# A nanobody against a bacterial cupin domain

The nanobody covers a largely hydrophobic patch of β-strands on a bacterial cupin type-1 domain-containing protein, along with neighbouring loops and part of the N-terminal segment. All structures and outcomes here are computed predictions, untested by experiment.

Target sequence: MSRAADANNQSLADSLIPLSAPFEDARGSIQTLVDGGIQSVQVITSKAGSIRANHYHRSDSHYMYVVKGTMKYFHRPTGDTSVPKWLMVKEGQMVFTPPLVEHAVEFLEDSVFINITGKPRDQGSYEDDLVRVELYKPAGKSS

Starting nanobody: DVQLQASGGGSVQAGGSLRLSCVASQNISTFFQLGWYRQVPGSQRERVALIVASYIMYAGSVEGRFTISRDNAKNSIYLQMNNLKPEDSAVYYCRAFGFSEYWGQGTQVTVSS

The two are predicted to dock like this:
């Protein structure tokens, strides 16, 4: 309760992680994303116009790093009925979703992102932790 | 597991300054929240200063006097405390929050009149 409430109260601005500058040399660059606490890593592709999430997690959290494309990330603390806040997450950017935060993602172009989670993604654990909501529904689309 | 080591506390007269440091055992740049909390015996631990993603927040009682900062290269967060008052006396704890919650062991700040 208090930890989740702290996370919700502290998400007043945006959820964009201020990544450190990558290490660069003549061969290219190295970007550190997350150091430790990782239980699962997924590479996810999504077609332009598709929508993912529309849910919150009771205890899990995740980082989403955009490798290619652009996603519109909607978020709102659970229990809040106001219009959700949103931000654009572009290539090279990362966002974090804490527990008890409703979120949805609309992909503005064909996209590839890395999803990094703090809890296991086996079917039983995932379904027990997930609460589906309709945070975002684009105008004129049927679900 | 991330370990946080808090230091820099001590005794100071009212109006003085102290700088708290908290060194993490791992890279801090990707934590969602980094911050300082304080606790007086018999009370709940209260929020003092936070970095939430790219946004900084202060408790009203310390705004303008305290500055939170971080140095990713040193895996450290800091709390510069100026114009200290007796009511700032407490044990100060650093916190890092992401996939898990981590707390430092605390450092005592005592401000005498």
């Amino acid at each position: 309760m208090s930890r989740a409430a702290d996370a919700n109260n502290q998400s007043l601005a945006d959820s964009l992680i201020p990544l450190s500058a990558p290490f660069e040399d003549a061969r290219g660059s190295i970007q550190t994303l997350v150091d430790g606490g990782i239980q699962s890593v997924q590479v996810i592709t999504s077609k332009a116009g598709s929508i993912r999430a529309n849910h919150y997690h009771r205890s899990d959290s995740h980082y989403m790093y955009v490798v290619k494309g652009t996603m519109k990330y909607f978020h709102r603390p659970t229990g809040d009925t106001s219009v959700p806040k949103w931000l654009m997450v572009k290539e090279g950017q990362m966002v974090f979703t804490p527990p008890l935060v409703e979120h949805a993602v609309e992909f503005l172009e064909d996209s590839v992102f890395i999803n990094i989670t703090g809890k296991p993604r086996d079917q039983g654990s995932y379904e027990d932790d997930l609460v589906r909501v309709e945070l975002y529904k684009p105008a004129g689309k049927s679900s | 597991d991330v370990q946080l080591q808090a230091s820099g506390g001590g005794s100071v007269q009212a109006g003085g300054s102290l700088r708290l440091s908290c060194v993490a055992s791992q890279n801090i740049s990707t934590f969602f929240q980094l911050g300082w909390y304080r606790q007086v015996p018999g009370s709940q631990r209260e929020r003092v200063a936070l970095i939430v993603a790219s946004y900084i927040m202060y408790a009203g009682s310390v705004e303008g006097r305290f500055t939170i900062s971080r140095d990713n290269a040193k895996n450290s967060i800091y709390l510069q405390m100026n114009n200290l008052k007796p009511e700032d006396s407490a044990v100060y704890y650093c916190r890092a929050f992401g996939f898990s919650e981590y707390w430092g062991q605390g450092t005592q700040v005592t401000v005498s009149s």

Numbering is sequential along each chain, without an antibody scheme. Each round mutates the parent, meaning the best nanobody design so far.

## Round 1: F99V

F99, in CDR3, sits against target G37, I38, S61, Y63, F96 and I116 to G118. F99V vs. the parent: weaker predicted binding. The variant cannot be placed reliably on the target. Valine is hydrophobic too, but probably too short to fill the ring's space.

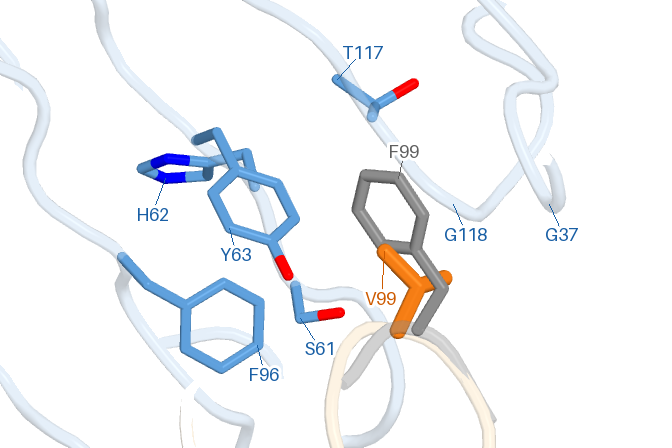
F99V overlaid on the parent's pose near target G37, Y63 and F96, with the old side chain gray, the new one orange and target residues blue. In every panel, a dashed line is a polar contact in that particular model; the discussion ignores those that don't recur across predictions.

## Round 2: A53I

A53, in CDR2, rests on target L16. The short version for A53I: likely worse binding in the model. No dependable pose emerges. Isoleucine branches right beside the backbone, which may be awkward this close to the target loop.

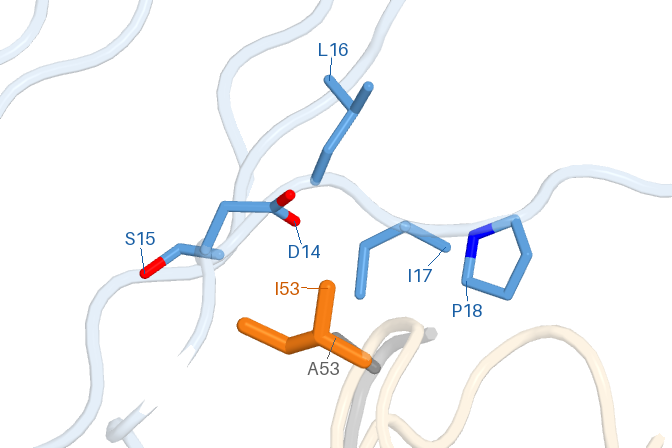
A53I overlaid on the parent's pose beside target D14 to P18.

## Round 3: V52I

V52, in CDR2, has no consistent target contact. Where V52I is made, predicted affinity is preserved. I52 only grazes target Q10 and S11, so the extra carbon probably buries little surface. The parent stays.

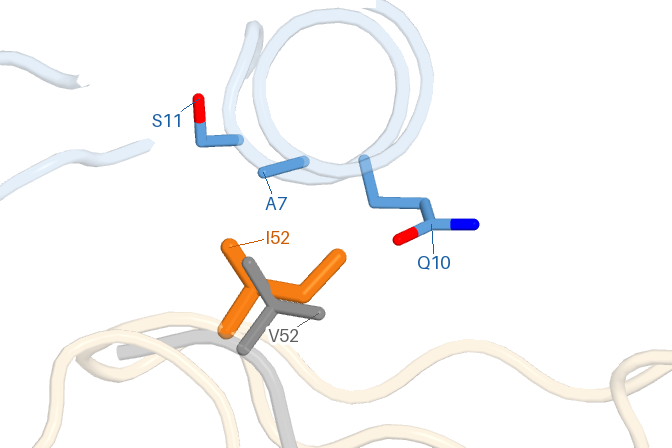
V52I with target A7, Q10 and S11.

## Round 4: F97E/G98W

In CDR3, F97 leans on target P98, while G98 brushes target S61, Y63 and F96. Predicted affinity following F97E/G98W decreases relative to the parent, and the pose is uncertain. A charge beside a hydrophobic patch or an indole replacing flexible glycine could each be responsible.

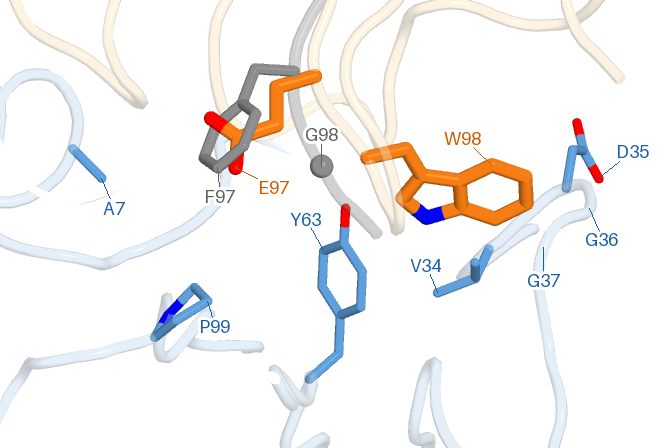
F97E/G98W overlaid on the parent's pose near target V34 to G37 and Y63.

## Round 5: F32N

F32, in CDR1, lies against target F96 and P98. Modelled binding with F32N worsens. The complex has no well-defined arrangement, plausibly because a small polar amide makes a poor partner for these nonpolar rings.

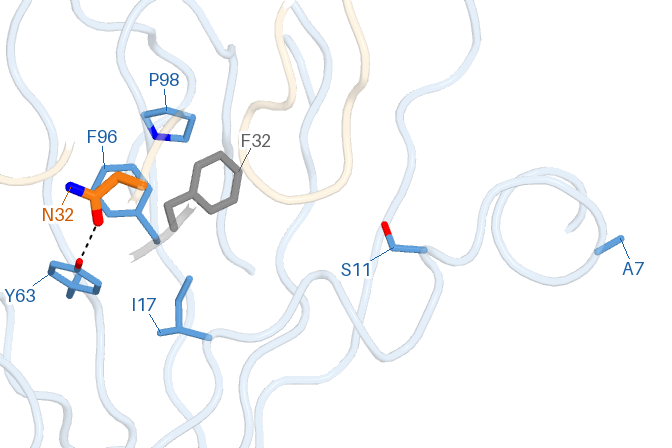
F32N with target I17, F96 and P98.

## Round 6: F32S

Serine now replaces the same ring beside target F96 and P98. After F32S, predicted binding deteriorates, again without a trustworthy pose. Serine is smaller still and probably leaves the hydrophobic surface uncovered.

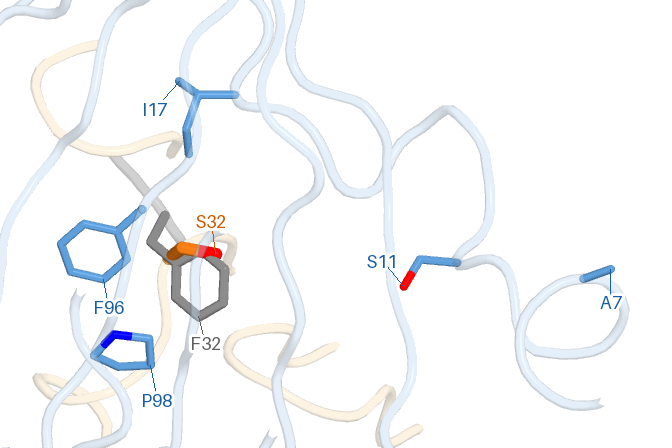
F32S with target I17, F96 and P98.

## Round 7: F32Y

Tyrosine is next in place of F32, the partner of target F96 and P98. F32Y vs. the parent: stronger predicted binding. Y32 keeps both contacts, as suits an aromatic ring facing phenylalanine and proline. No new hydrogen bond appears, so the contacts do not explain the gain. F32Y is carried forward.

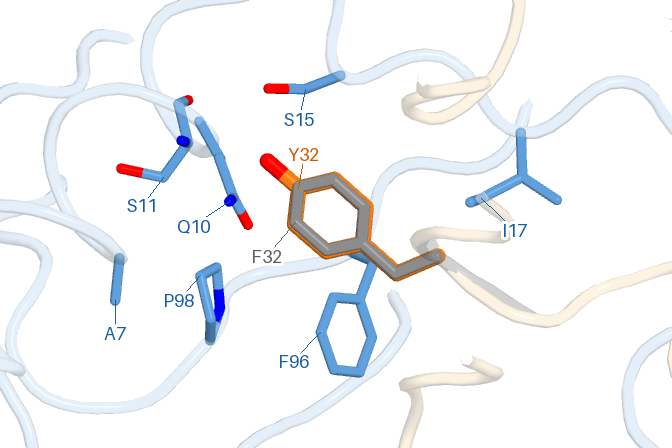
F32Y with target S11, S15, F96 and P98.

## Round 8: A53M/F99L

In the new parent, A53 touches target S15, and F99 keeps its place among target G37, I38, Y63, F96 and their neighbours. The short version for A53M/F99L: likely much worse binding in the model. The pose is unresolved. Losing the ring at binder position 99 echoes round 1, but methionine may contribute too.

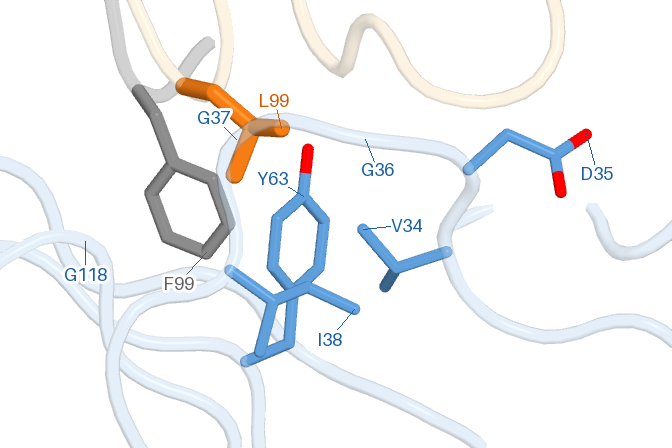
F99L overlaid on the parent's pose near target G37, I38, Y63 and G118.

## Round 9: V52I/F97D

V52 now meets target A13, while F97 has no persistent target contact. Where V52I/F97D is made, predicted affinity slips, and no reliable placement is found. V52I alone was neutral in the earlier parent, which casts suspicion on aspartate. Its charge may disturb CDR3, though that mutation is not isolated.

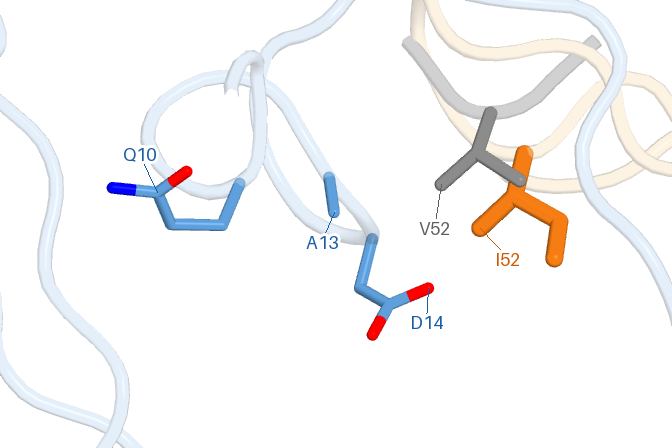
V52I with target Q10, A13 and D14.

## Round 10: F97Y/G98R

F97 makes no lasting target contact, and G98 skims target S61, Y63 and F96. Following F97Y/G98R, predicted affinity decreases sharply from the parent's. The binding arrangement is uncertain. Tyrosine is the milder substitution, so arginine crowding the patch seems the likelier cause. That fits round 4, although G98 is never changed alone.

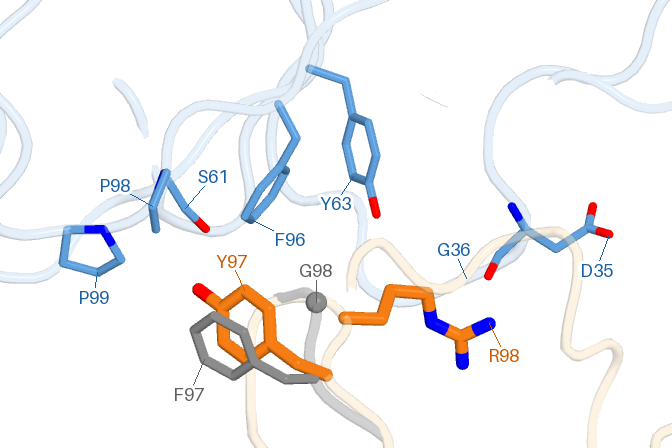
F97Y/G98R overlaid on the parent's pose near target S61, Y63, F96 and P98.

## Round 11: S54P

S54, in CDR2, hydrogen-bonds to target D14 and pairs backbone to backbone with target L16. Modelled binding with S54P worsens, leaving no settled pose. Proline has neither a hydroxyl nor a backbone NH, and it restricts the loop, so it probably disrupts this pairing.

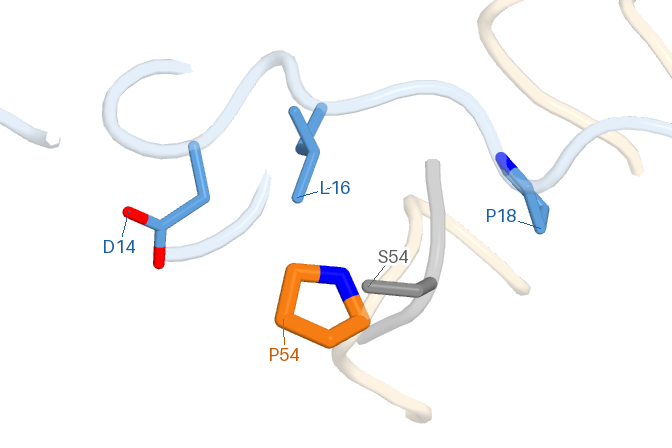
S54P overlaid beside target D14, L16 and P18.

## Round 12: Y32M

Y32 covers target F96 and P98. After Y32M, predicted binding deteriorates severely, and the nanobody cannot be positioned with confidence. Methionine is large and nonpolar, so hydrophobicity alone seems insufficient. Together with asparagine and serine, it points to a need for a flat ring.

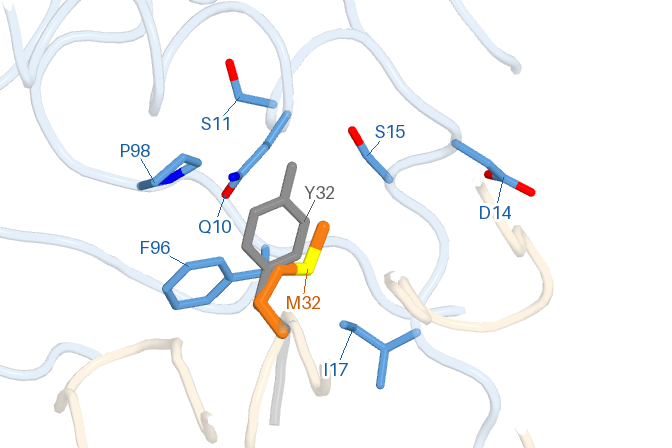
Y32M with target I17, F96 and P98, overlaid on the parent's pose.

## Round 13: T30Y

T30, in CDR1, touches target I17 and hydrogen-bonds to the backbone of target L33, while its own backbone bonds to target Y63. T30Y vs. the parent: stronger predicted binding. Y30 keeps the bond to Y63 and trades the other contacts for packing against target V34, D35 and Y63, plus a hydrogen bond to the target G36 backbone. The ring probably buries more surface while still offering a polar group. T30Y joins F32Y in the parent.

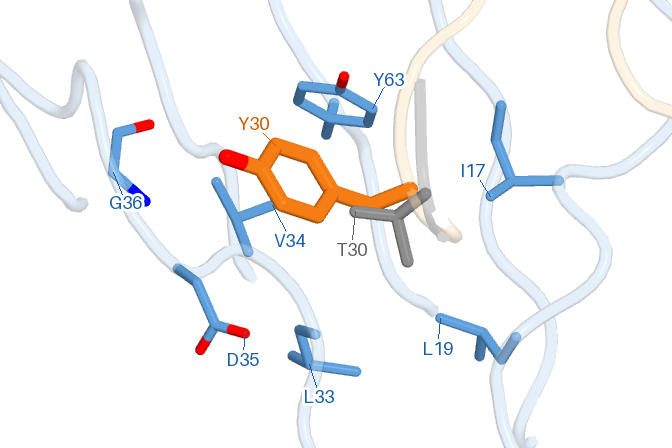
T30Y with target L33 to G36 and Y63.

## Round 14: Y32K/V52P

Y32 lies on target F96 and P98, and V52 only just reaches target A13. The short version for Y32K/V52P: likely much worse binding in the model. No credible pose results. Lysine removes the ring, like the other unfavourable substitutions here, but proline could also distort CDR2.

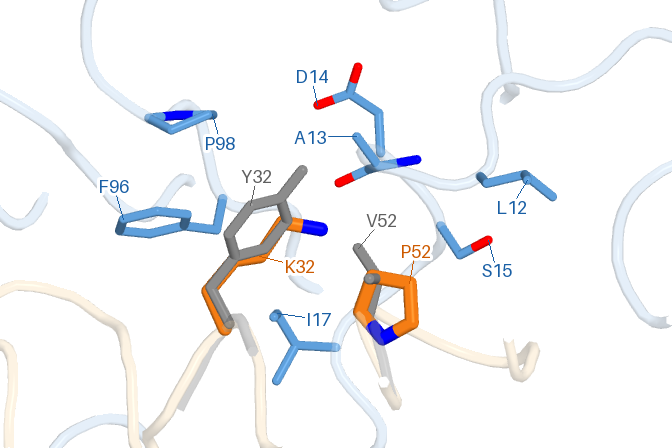
Y32K/V52P overlaid on the parent's pose near target A13, F96 and P98.

## Round 15: F99P

F99 nestles among target G37, I38, Y63, F96 and I116 to G118. Where F99P is made, predicted affinity falls steeply, and the pose becomes indeterminate. Proline probably both empties the site and constrains the CDR3 backbone.

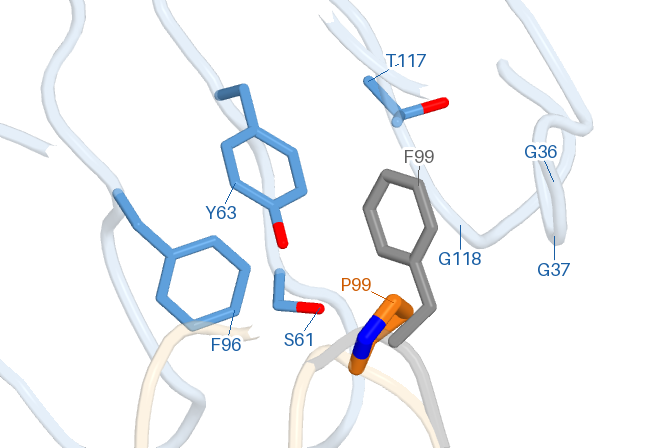
F99P overlaid on the parent's pose near target G37, Y63, F96 and G118.

## Round 16: A53Y

A53 sits against target S15 and L16. Predicted affinity following A53Y increases relative to the parent. Y53 contacts target S15 and I17 and hydrogen-bonds to the backbone of target F96, while binder M57 picks up target A7.

Bulk alone therefore seems not to explain round 2. Tyrosine can span from the target's loop to its strand and make a polar contact there, which isoleucine and methionine cannot match, though those were tried in earlier parents. A53Y is carried forward.

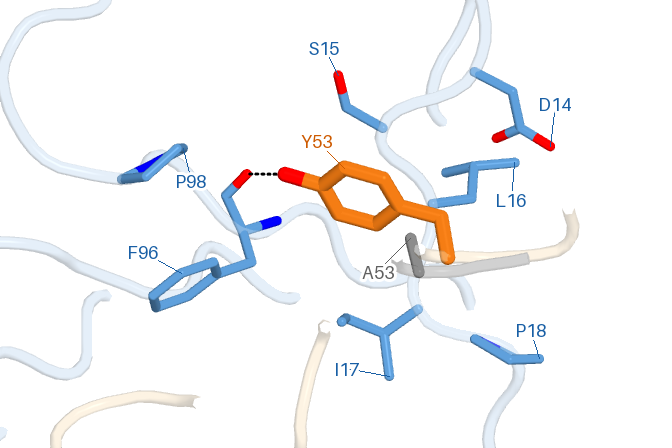
A53Y with target S15, L16, I17 and F96.

## Round 17: S29G/Y55N

S29, in CDR1, lightly touches target I17, P18 and S20. Y55, in CDR2, rests against target L12 and D14. Modelled binding with S29G/Y55N improves. G29 skims the same residues plus target L19, and N55 keeps only a faint contact with target D14. Elsewhere, binder N72 gains target S20 and F99 gains target V34, while M57 loses target A7.

Smaller side chains may let the nanobody settle differently, but neither mutation can be credited alone. Both are kept.

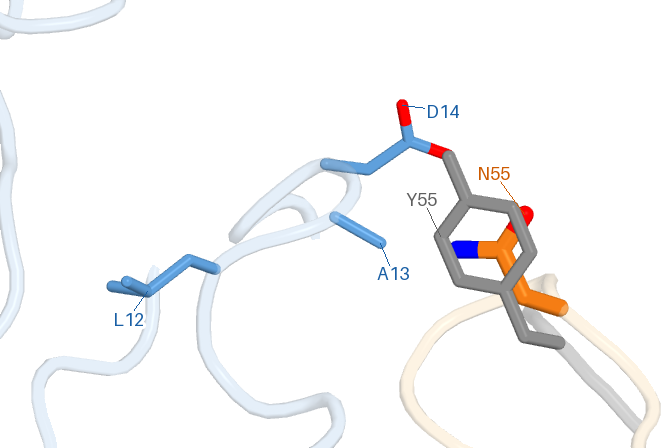
Y55N with target L12, A13 and D14.

## The final design

The best design is S29G/T30Y/F32Y/A53Y/Y55N. It is predicted to bind far better than the starting nanobody, with a confidently modelled interface.

Final nanobody: DVQLQASGGGSVQAGGSLRLSCVASQNIGYFYQLGWYRQVPGSQRERVALIVYSNIMYAGSVEGRFTISRDNAKNSIYLQMNNLKPEDSAVYYCRAFGFSEYWGQGTQVTVSS

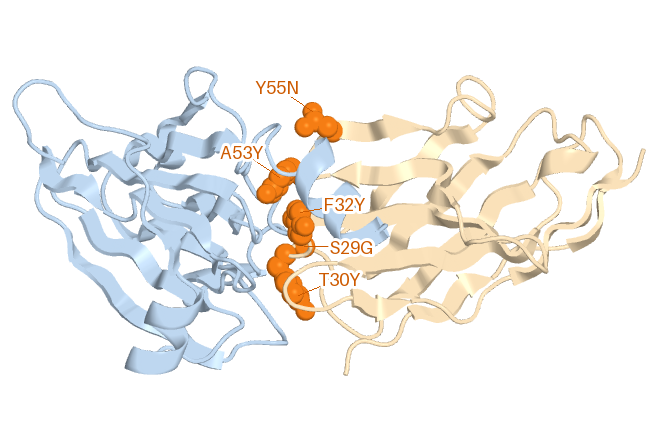
The final complex, with the target pale blue, the binder pale orange and side chains that differ from the start as orange spheres.

## What this target wants from a binder

The predictions favour aromatic side chains over the target's hydrophobic strands and adjoining loops. Binder position 99 suits phenylalanine, among target V34, G37, I38, Y63, F96 and I116 to G118. Position 32 appears to need a ring against target F96 and P98, preferably tyrosine. Tyrosine is also favoured at position 30, against target V34, D35 and Y63, and at position 53, linking target S15 to I17 with the target F96 backbone.

Polar contacts surround this core in the final model. Binder N27 hydrogen-bonds to target S20 and D35, and binder N72 to the target P18 backbone. Target D6 takes a hydrogen bond from binder Y37 and a salt bridge from binder R95. None of these binder positions was mutated, so their importance is untested. Glycine at binder position 29 and asparagine at 55 are favoured as a pair.

The predictions argue against non-aromatic residues at binder positions 32 and 99, isoleucine at 53 and proline at 54. More tentatively, since they appear only in paired mutations, they disfavour acidic residues at 97 and bulky replacements for G98.